Design review of a minibinder against ACP phosphodiesterase

The binder covered a surface of ACP phosphodiesterase from Bacillota made largely of loops and helix ends, where tyrosine and leucine side chains lay among acidic and other polar groups. All structures and outcomes here were computed, and none was measured in an experiment.

Target sequence: MTVLFINTCVRKQSRTHQLAQYFLEKWNDPDVIEINPENENIRSLDAQTLHIRDHALYENDLDHPVLKYARQFAEADTIVIAAPYWDLSFPAALKVYLERVNAVGVTFYYDESGYPHGLCKAKRLVYIATAGGPLISDVYGYGYVRQLCKTFYEIPETVHFIAENLDMPDTDVEKSLADVRTEMDEWMKQTR

Starting binder, 64 residues: KKYTPERKERLIEAATLQFALSLAFLAEEAEDSKGDPEALREVVETYERITRNFLKRMEKILSS

Structure prediction before any mutation:
């Protein structure tokens, strides 16, 4: 069983990163592949990169390096995302990574009638976040990723673990993090 | 870990649809290249690459 861990946390002391590490330790699959998109130097798709990808797909050359992240994503059994809640959404590094992953013929395809179908192996995606303030809306971060799973990848289960209000003056941060860990424990008991 | 039968069917369909699309474009290029031996050679070489890549992709799917 392969876990693909997409880590968009910048600091090792990130509370989002701490929650993600707890999840990975308790999930306890031995084959964890960690991708930090900034450390991978993944940039936005430009015209040249898009042309290279489209040509590789035209030639049915799925081994091409431009498809590396899409292949890896498609073959994972469990996907775990650590993405702090920034400005209603996730950090830009996640979007840049997802642009590499969203490759027609690798993670999803269109049938003859033009409808998308999933090609991913994963049964689940786990989205882990923390927010300094209240979670105003989950639509533009977790909800965007959930919609990709529903529309394109056909990953049947997605779950959102979030600790909010961590920078509010009256918040017991350690209790908030502990409550999320309890939610993770309960979810793992039902899923495994 | 083995692919489910459903995932295999989707992977086969995706590979086959891409192959068919690529062959259709290449057939038009061959027609447009009539009378140009160098262009026709490139078309033949492209047919060879695309077919090889398709068969490699299919072998991987069917062995999984």
């Amino acid at each position: 069983m392969t876990v693909l861990f997409i880590n968009t946390c910048v600091r090792k002391q990130s509370r989002t990163h701490q929650l993600a590490q707890y999840f990975l330790e308790k999930w306890n699959d031995p084959d964890v592949i960690e991708i930090n998109p900034e450390n991978e130097n993944i940039r936005s798709l430009d015209a040249q990169t898009l042309h290279i990808r489209d040509h590789a797909l035209y030639e049915n050359d799925l081994d091409h390096p431009v498809l590396k992240y899409a292949r890896q994503f498609a073959e994972a059994d469990t996907i775990v995302i650590a993405a702090p809640y920034w400005d209603l959404s996730f950090p830009a590094a996640l979007k840049v990574y997802l642009e590499r992953v969203n490759a027609v013929g690798v993670t999803f395809y269109y049938d003859e009638s033009g409808y998308p179908h999933g090609l991913c192996k994963a049964k689940r995606l786990v989205y882990i976040a923390t927010a300094g303030g209240p979670l105003i809306s989950d639509v533009y971060g977790y909800g965007y990723v959930r919609q990709l799973c529903k529309t394109f990848y056909e990953i049947p289960e997605t779950v959102h673990f979030i600790a909010e209000n961590l920078d509010m003056p009256d918040t017991d941060v350690e209790k908030s993090l502990a409550d999320v860990r309890t939610e993770m424990d309960e979810w793992m008991k039902q899923t495994r | 870990k083995k692919y489910t039968p459903e995932r295999k069917e989707r992977l086969i369909e995706a590979a086959t649809l891409q192959f068919a699309l690529s062959l259709a474009f290449l057939a038009e290029e061959a027609e447009d290249s009539k009378g140009d031996p160098e262009a026709l050679r490139e078309v033949v070489e492209t047919y060879e690459r695309i077919t090889r890549n398709f068969l490699k992709r299919m072998e991987k799917i069917l062995s999984s």

The starting design had two helices. The first ran from the target's Leu119 and Tyr109 across to its Tyr58, while the second followed the target from Tyr58 to Asp63. The binder's N-terminal loop reached the target's Glu75 and Lys121. Each trial was made from the running best, initially this design, and compared with it.

Trial 1. With R7K, E29K and N53S, the binder's predicted affinity fell sharply. Arg7 had formed a salt bridge with target Glu75 and hydrogen-bonded to the target backbone at Ala74 and Leu119. Binder Asn53 had bonded to the backbone of target Glu59, which a shorter serine may not reach, while binder Glu29 was peripheral. The variant could not be placed reliably, leaving the cause open.

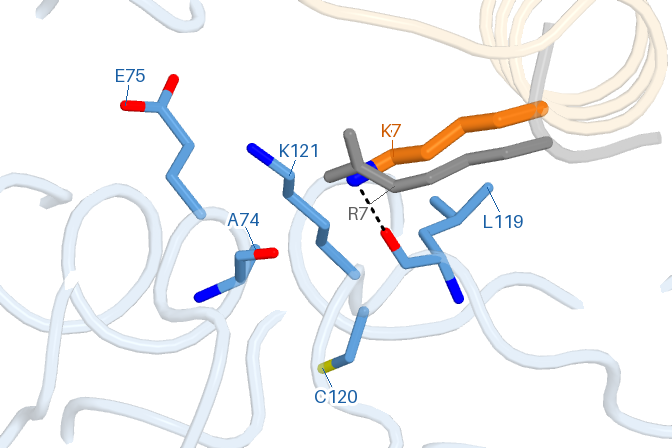
R7K, with the old side chain in gray, the new one in orange, and target Ala74, Glu75 and Leu119 to Lys121 in blue. Here and below, any dashes link polar atoms that lie close in one sampled model; the description keeps to bonds found in a majority of the models.

Trial 2. R7L and E59A gave what was predicted to be a better binder than the running best, and both were carried forward. Leu7 gave up the arginine's polar contacts and rested against target Leu119 and Lys121, and binder Tyr3 also gained contact with that lysine. Binder position 59 had no lasting contact before or after. Nonpolar packing at position 7 was therefore the likelier explanation, although neither mutation was tested alone.

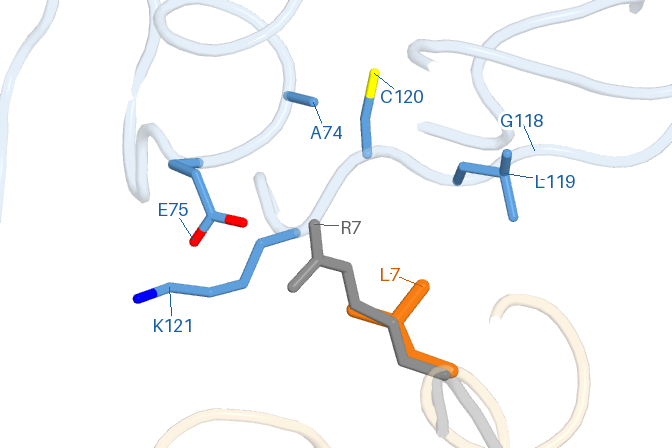
R7L beside target Ala74, Glu75, Leu119 and Lys121.

Trial 3. The R10I, L26I and T46Y variant was predicted to lose much of its affinity. Arg10 had lain against target Tyr109, hydrogen-bonded to the Gly118 backbone and paired with Glu154, and isoleucine can make neither polar interaction. Binder Leu26 and Thr46 had only grazed the target. No dependable pose emerged to show whether the bulky tyrosine added to the harm.

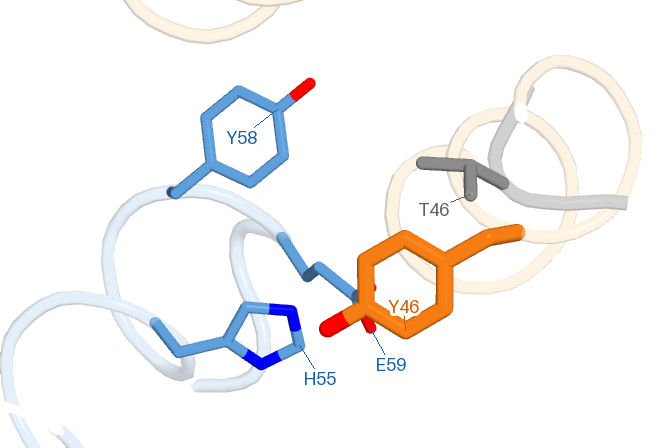
T46Y, overlaid on the earlier design's pose, near target His55, Tyr58 and Glu59.

Trial 4. With A15E and F19M, computed affinity dropped steeply. Glu15 hydrogen-bonded to target Asn60, as the Ala15 backbone had, and Met19 lost the phenylalanine's faint contact there. Binder Gln18 came away from target Leu57 and Asn60, and binder Asn53 from target Asp61. This loosening may have outweighed new packing between binder Thr46 and target Tyr58.

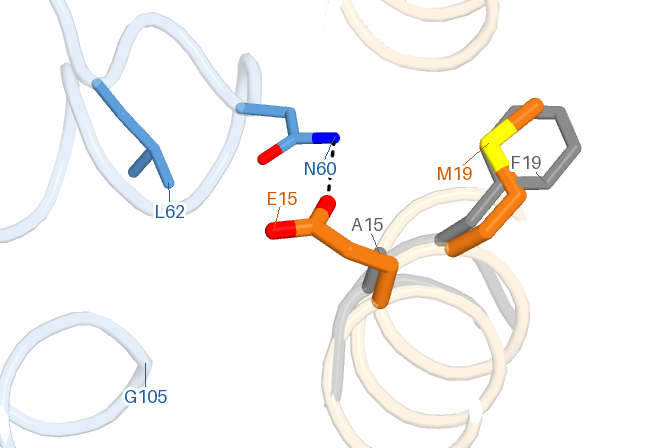
A15E and F19M near target Asn60, Leu62 and Gly105.

Trial 5. K2Q and L26H made for a much poorer predicted binder than the running best. Both positions stayed marginal, with residue 2 brushing target Lys121 and residue 26 brushing target Tyr58 and now Glu59. Elsewhere, binder Gln18 lost its packing against target Leu57 and Asn60, as did binder Ile50 against target Tyr58. The more polar histidine may have disturbed how the helices sat.

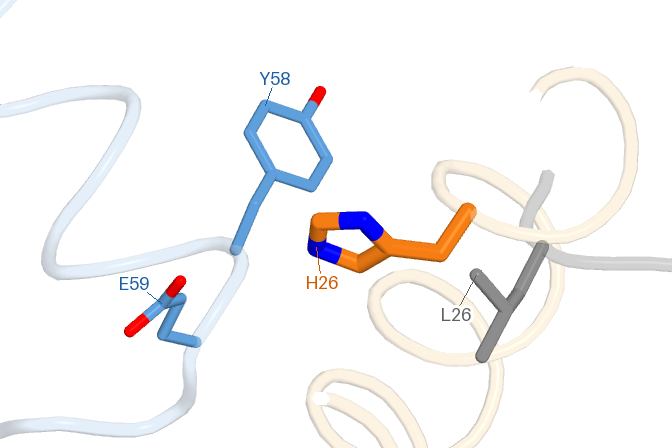
L26H beside target Tyr58 and Glu59.

Trial 6. The L11A, E13D and A14P variant was expected to bind far more weakly. The original residues had covered target Leu119 and Tyr109, with binder Glu13 hydrogen-bonding to the tyrosine. The variant had no trustworthy placement. Shorter side chains could have uncovered this patch, and proline, lacking a backbone amide hydrogen, could have distorted the helix.

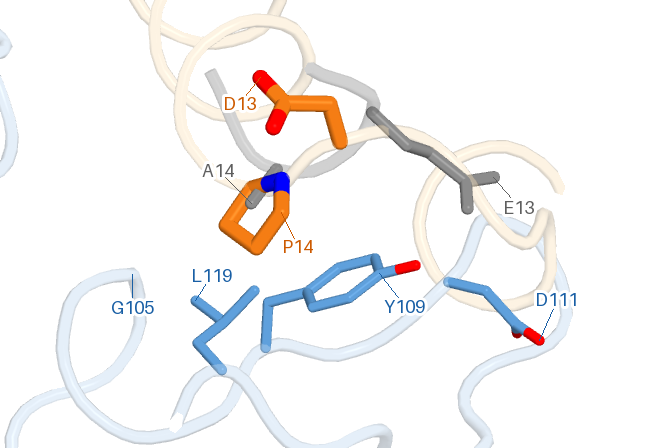
A14P and E13D, overlaid on the earlier design's pose, near target Tyr109, Asp111 and Leu119.

Trial 7. With F54V, K56D and R57I, modelled affinity fell a long way. Lys56 had formed a salt bridge with target Asp63, binder Arg57 had hydrogen-bonded to target Asn60 and the Gly105 backbone, and binder Phe54 had skimmed Asn60. The new pose was uncertain, but replacing basic residues and adding an acid plausibly suited this acidic surface badly.

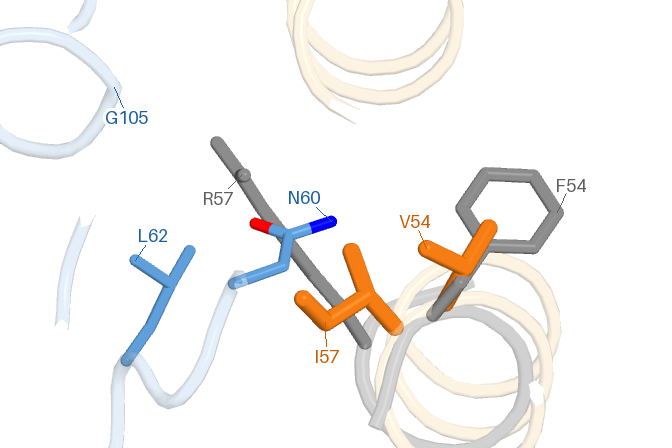
R57I and F54V near target Asn60, Leu62 and Gly105.

Trial 8. Q18L, T46Y and R57L left a design predicted to be far inferior to the running best. Gln18 had rested against target Leu57 and Asn60, and binder Thr46 had sat at the margin. Leucine at binder position 57 could not supply the arginine's hydrogen bonds, a possible cause shared with trial 7, though no reliable pose confirmed it.

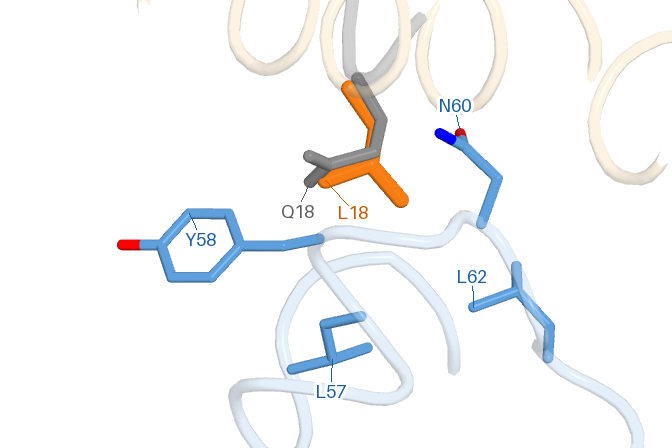
Q18L among target Leu57, Tyr58, Asn60 and Leu62.

Trial 9. The K1G, F25M and T51K variant was predicted to gain affinity and became the running best. The Gly1 backbone hydrogen-bonded to target Lys121, where Lys1 had held no stable contact. Binder Met25 took over the phenylalanine's packing against target Tyr58, and position 51 stayed off the interface. Binder Thr46 and Arg49 also settled against target Tyr58 and Glu59, respectively. A closer fit at both ends may explain the gain, which could not be assigned to one mutation.

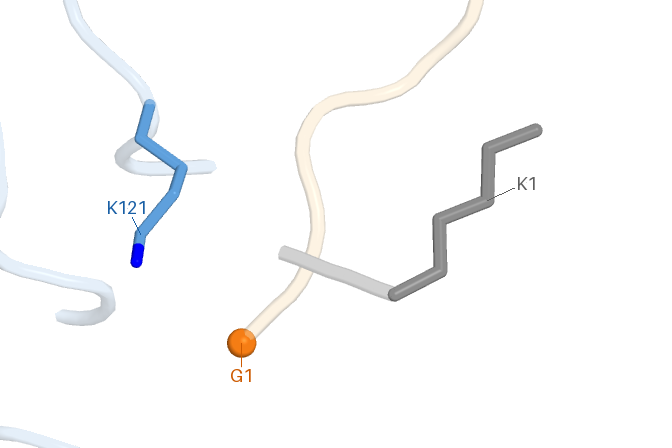
K1G beside target Lys121, with the old binder overlaid on the new pose.

Trial 10. With R10P and S22A, predicted affinity declined severely. Pro10 lost the arginine's bonds to target Gly118 and Glu154, and binder Gly1 and Tyr3 let go of target Lys121 and Glu75, respectively, suggesting that proline unsettled the N-terminal end. Binder Ala22 still lay against target Tyr58 but lacked the hydroxyl that had bonded to its backbone.

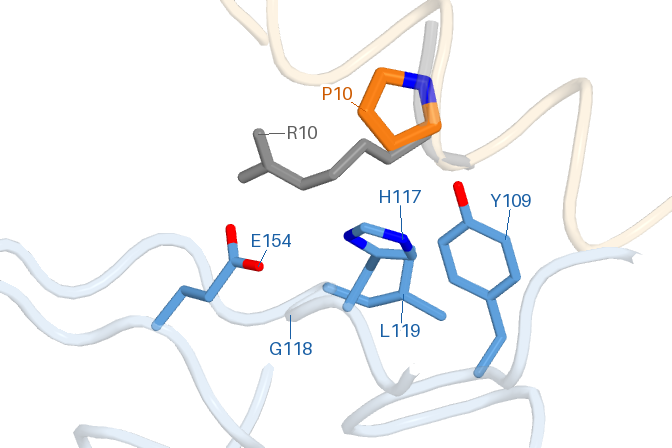
R10P near target Tyr109, Gly118, Leu119 and Glu154.

Trial 11. N53F and K56E produced a much weaker binder than the running best in the prediction. Phe53 lay along target Glu59 to Asp61 without the asparagine's hydrogen bond, and binder Thr46 lost its packing against target Tyr58. Binder Glu56 forfeited the salt bridge to target Asp63 and may have been repelled by it. Added bulk apparently did not make up for these losses.

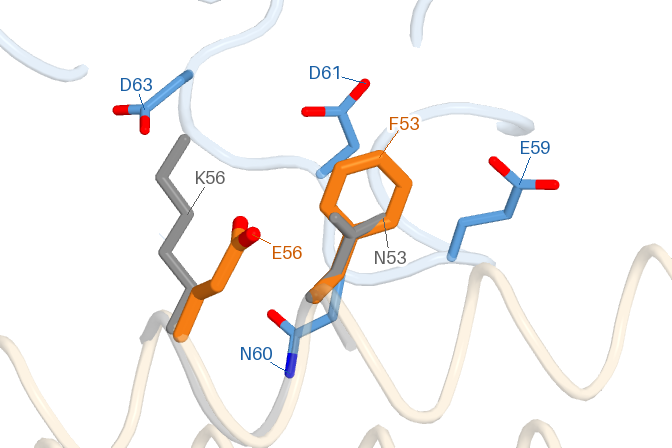
N53F and K56E along target Glu59, Asn60, Asp61 and Asp63.

Trial 12. The L17R and N53Y variant was expected to lose a great deal of affinity. Leu17 had nestled against target Tyr109, Asp111 and Glu112. Arginine might seem suited to those acids, but no credible pose resulted. Either losing the leucine's packing or again replacing binder Asn53 with a large ring could have been responsible.

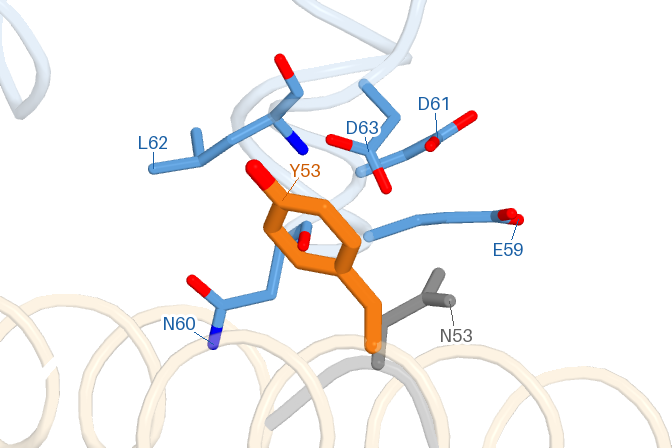
N53Y, overlaid on the earlier design's pose, along target Glu59 to Asp63.

Trial 13. With L7F, Q18F and T46V, computed affinity fell heavily. Phe7 kept the leucine's partners and added target Cys120, and binder Val46 stayed against target Tyr58. Binder Phe18, however, met target Val104 and Gly105 instead of Leu57 and Asn60. Binder Ile50 lost its packing against target Tyr58, and binder Arg57 its bond to target Asn60, which bonded to binder Ser22 instead. The ring at position 18 may have forced a less favorable arrangement.

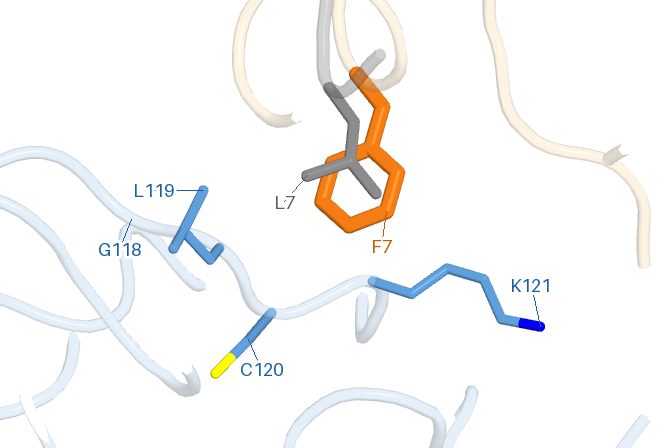
L7F beside target Gly118, Leu119, Cys120 and Lys121.

Trial 14. R10A and E29D yielded a far poorer predicted binder than the running best. Ala10 scarcely reached target Tyr109 and Gly118 and could not pair with Glu154, while binder Tyr3 slipped off target Lys121. Binder position 29 remained at the fringe, so the missing arginine was the more probable cause.

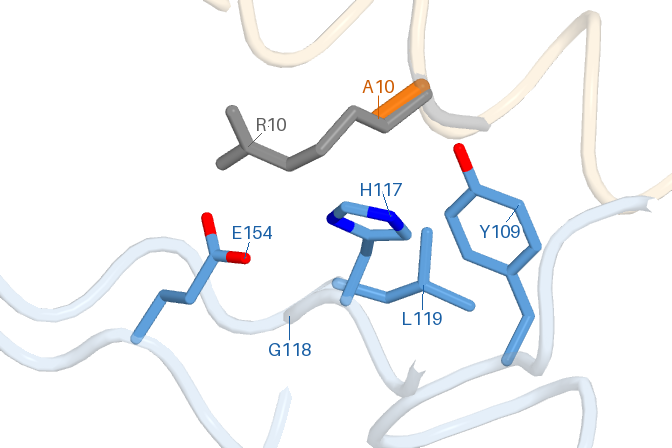
R10A near target Tyr109, Gly118, Leu119 and Glu154.

Trial 15. The F19N and S33A variant was predicted to gain affinity, and both mutations were kept. Asn19 hydrogen-bonded to target Asn60, which Phe19 had only brushed. That target residue also gained a bond to the binder's Ile50 backbone and packing from Phe54, while losing its contacts with binder Gln18 and Arg57. Since position 33 stayed off the interface, a better fit around target Asn60 was the likelier, though unisolated, explanation.

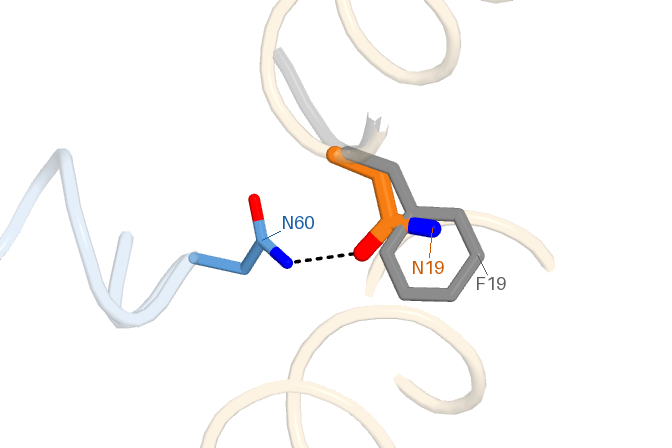
F19N beside target Asn60.

Trial 16. With R10E and I50V, modelled affinity dropped sharply. Glu10 put a negative charge where arginine had paired with target Glu154, probably causing repulsion. Binder Val50 shortened a side chain that had lain against target Tyr58 and Glu59. The complex was too uncertain to reveal the new contacts.

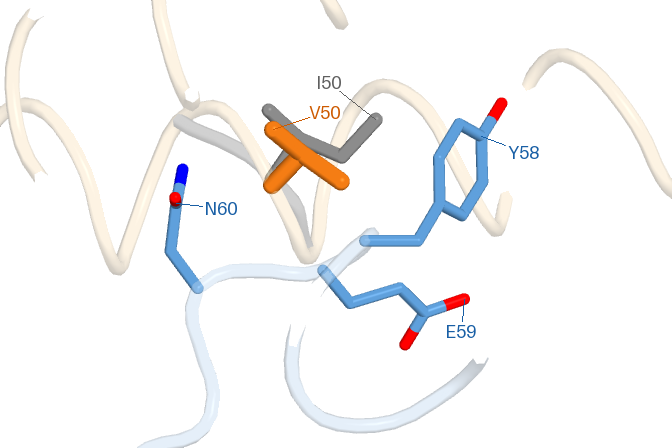
I50V, overlaid on the earlier design's pose, near target Tyr58, Glu59 and Asn60.

Trial 17. L26W and I50S gave a binder predicted to be much worse than the running best. Serine probably could not replace the packing of binder Ile50 against target Tyr58 and Glu59, and tryptophan may have crowded the edge where binder Leu26 had grazed Tyr58. No convincing pose was available to check either idea.

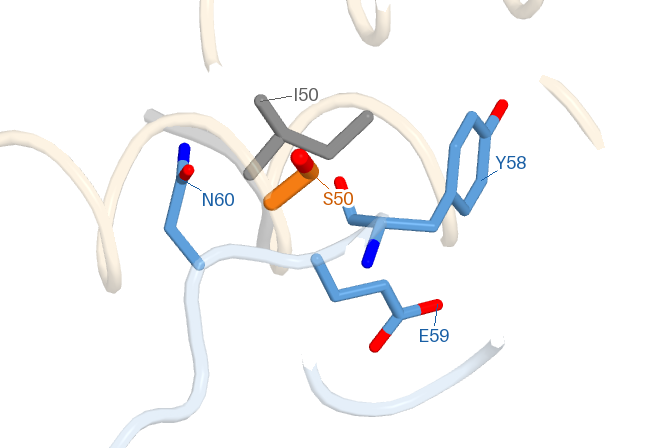
I50S, overlaid on the earlier design's pose, near target Tyr58, Glu59 and Asn60.

The best design overall came from trial 15 and carried K1G, R7L, F19N, F25M, S33A, T51K and E59A. It was predicted to bind far better than the start, with a confidently modelled interface.

Final binder: GKYTPELKERLIEAATLQNALSLAMLAEEAEDAKGDPEALREVVETYERIKRNFLKRMAKILSS

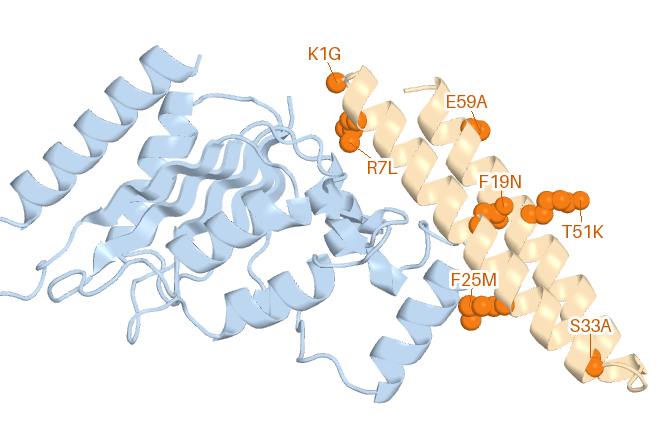
The final complex, with the target in pale blue, the binder in pale orange and side chains changed from the start as orange spheres.

The predictions favored nonpolar packing framed by well-placed polar contacts. On the binder's first helix, this meant Leu7, Leu11, Ala14 and Leu17 over target Leu119 and Tyr109, with an arginine at position 10 reaching target Gly118 and Glu154. Every variant that replaced this arginine fared far worse. Binder Ser22, Met25, Thr46 and Ile50 surrounded target Tyr58, and a small amide at position 19 suited target Asn60. On the second helix, the favored design kept basic Arg49 and Lys56 opposite target Glu59 and Asp63, and used binder Asn53 and Arg57 to hydrogen-bond to the target backbone.

The predictions disfavored variants with proline in the first helix, acids at binder positions 10 or 56, aromatic rings at 18 or 53, aliphatic residues at 57, smaller side chains at 50, or replacements for Leu26. Because mutations always came in groups, each of these preferences remained an inference.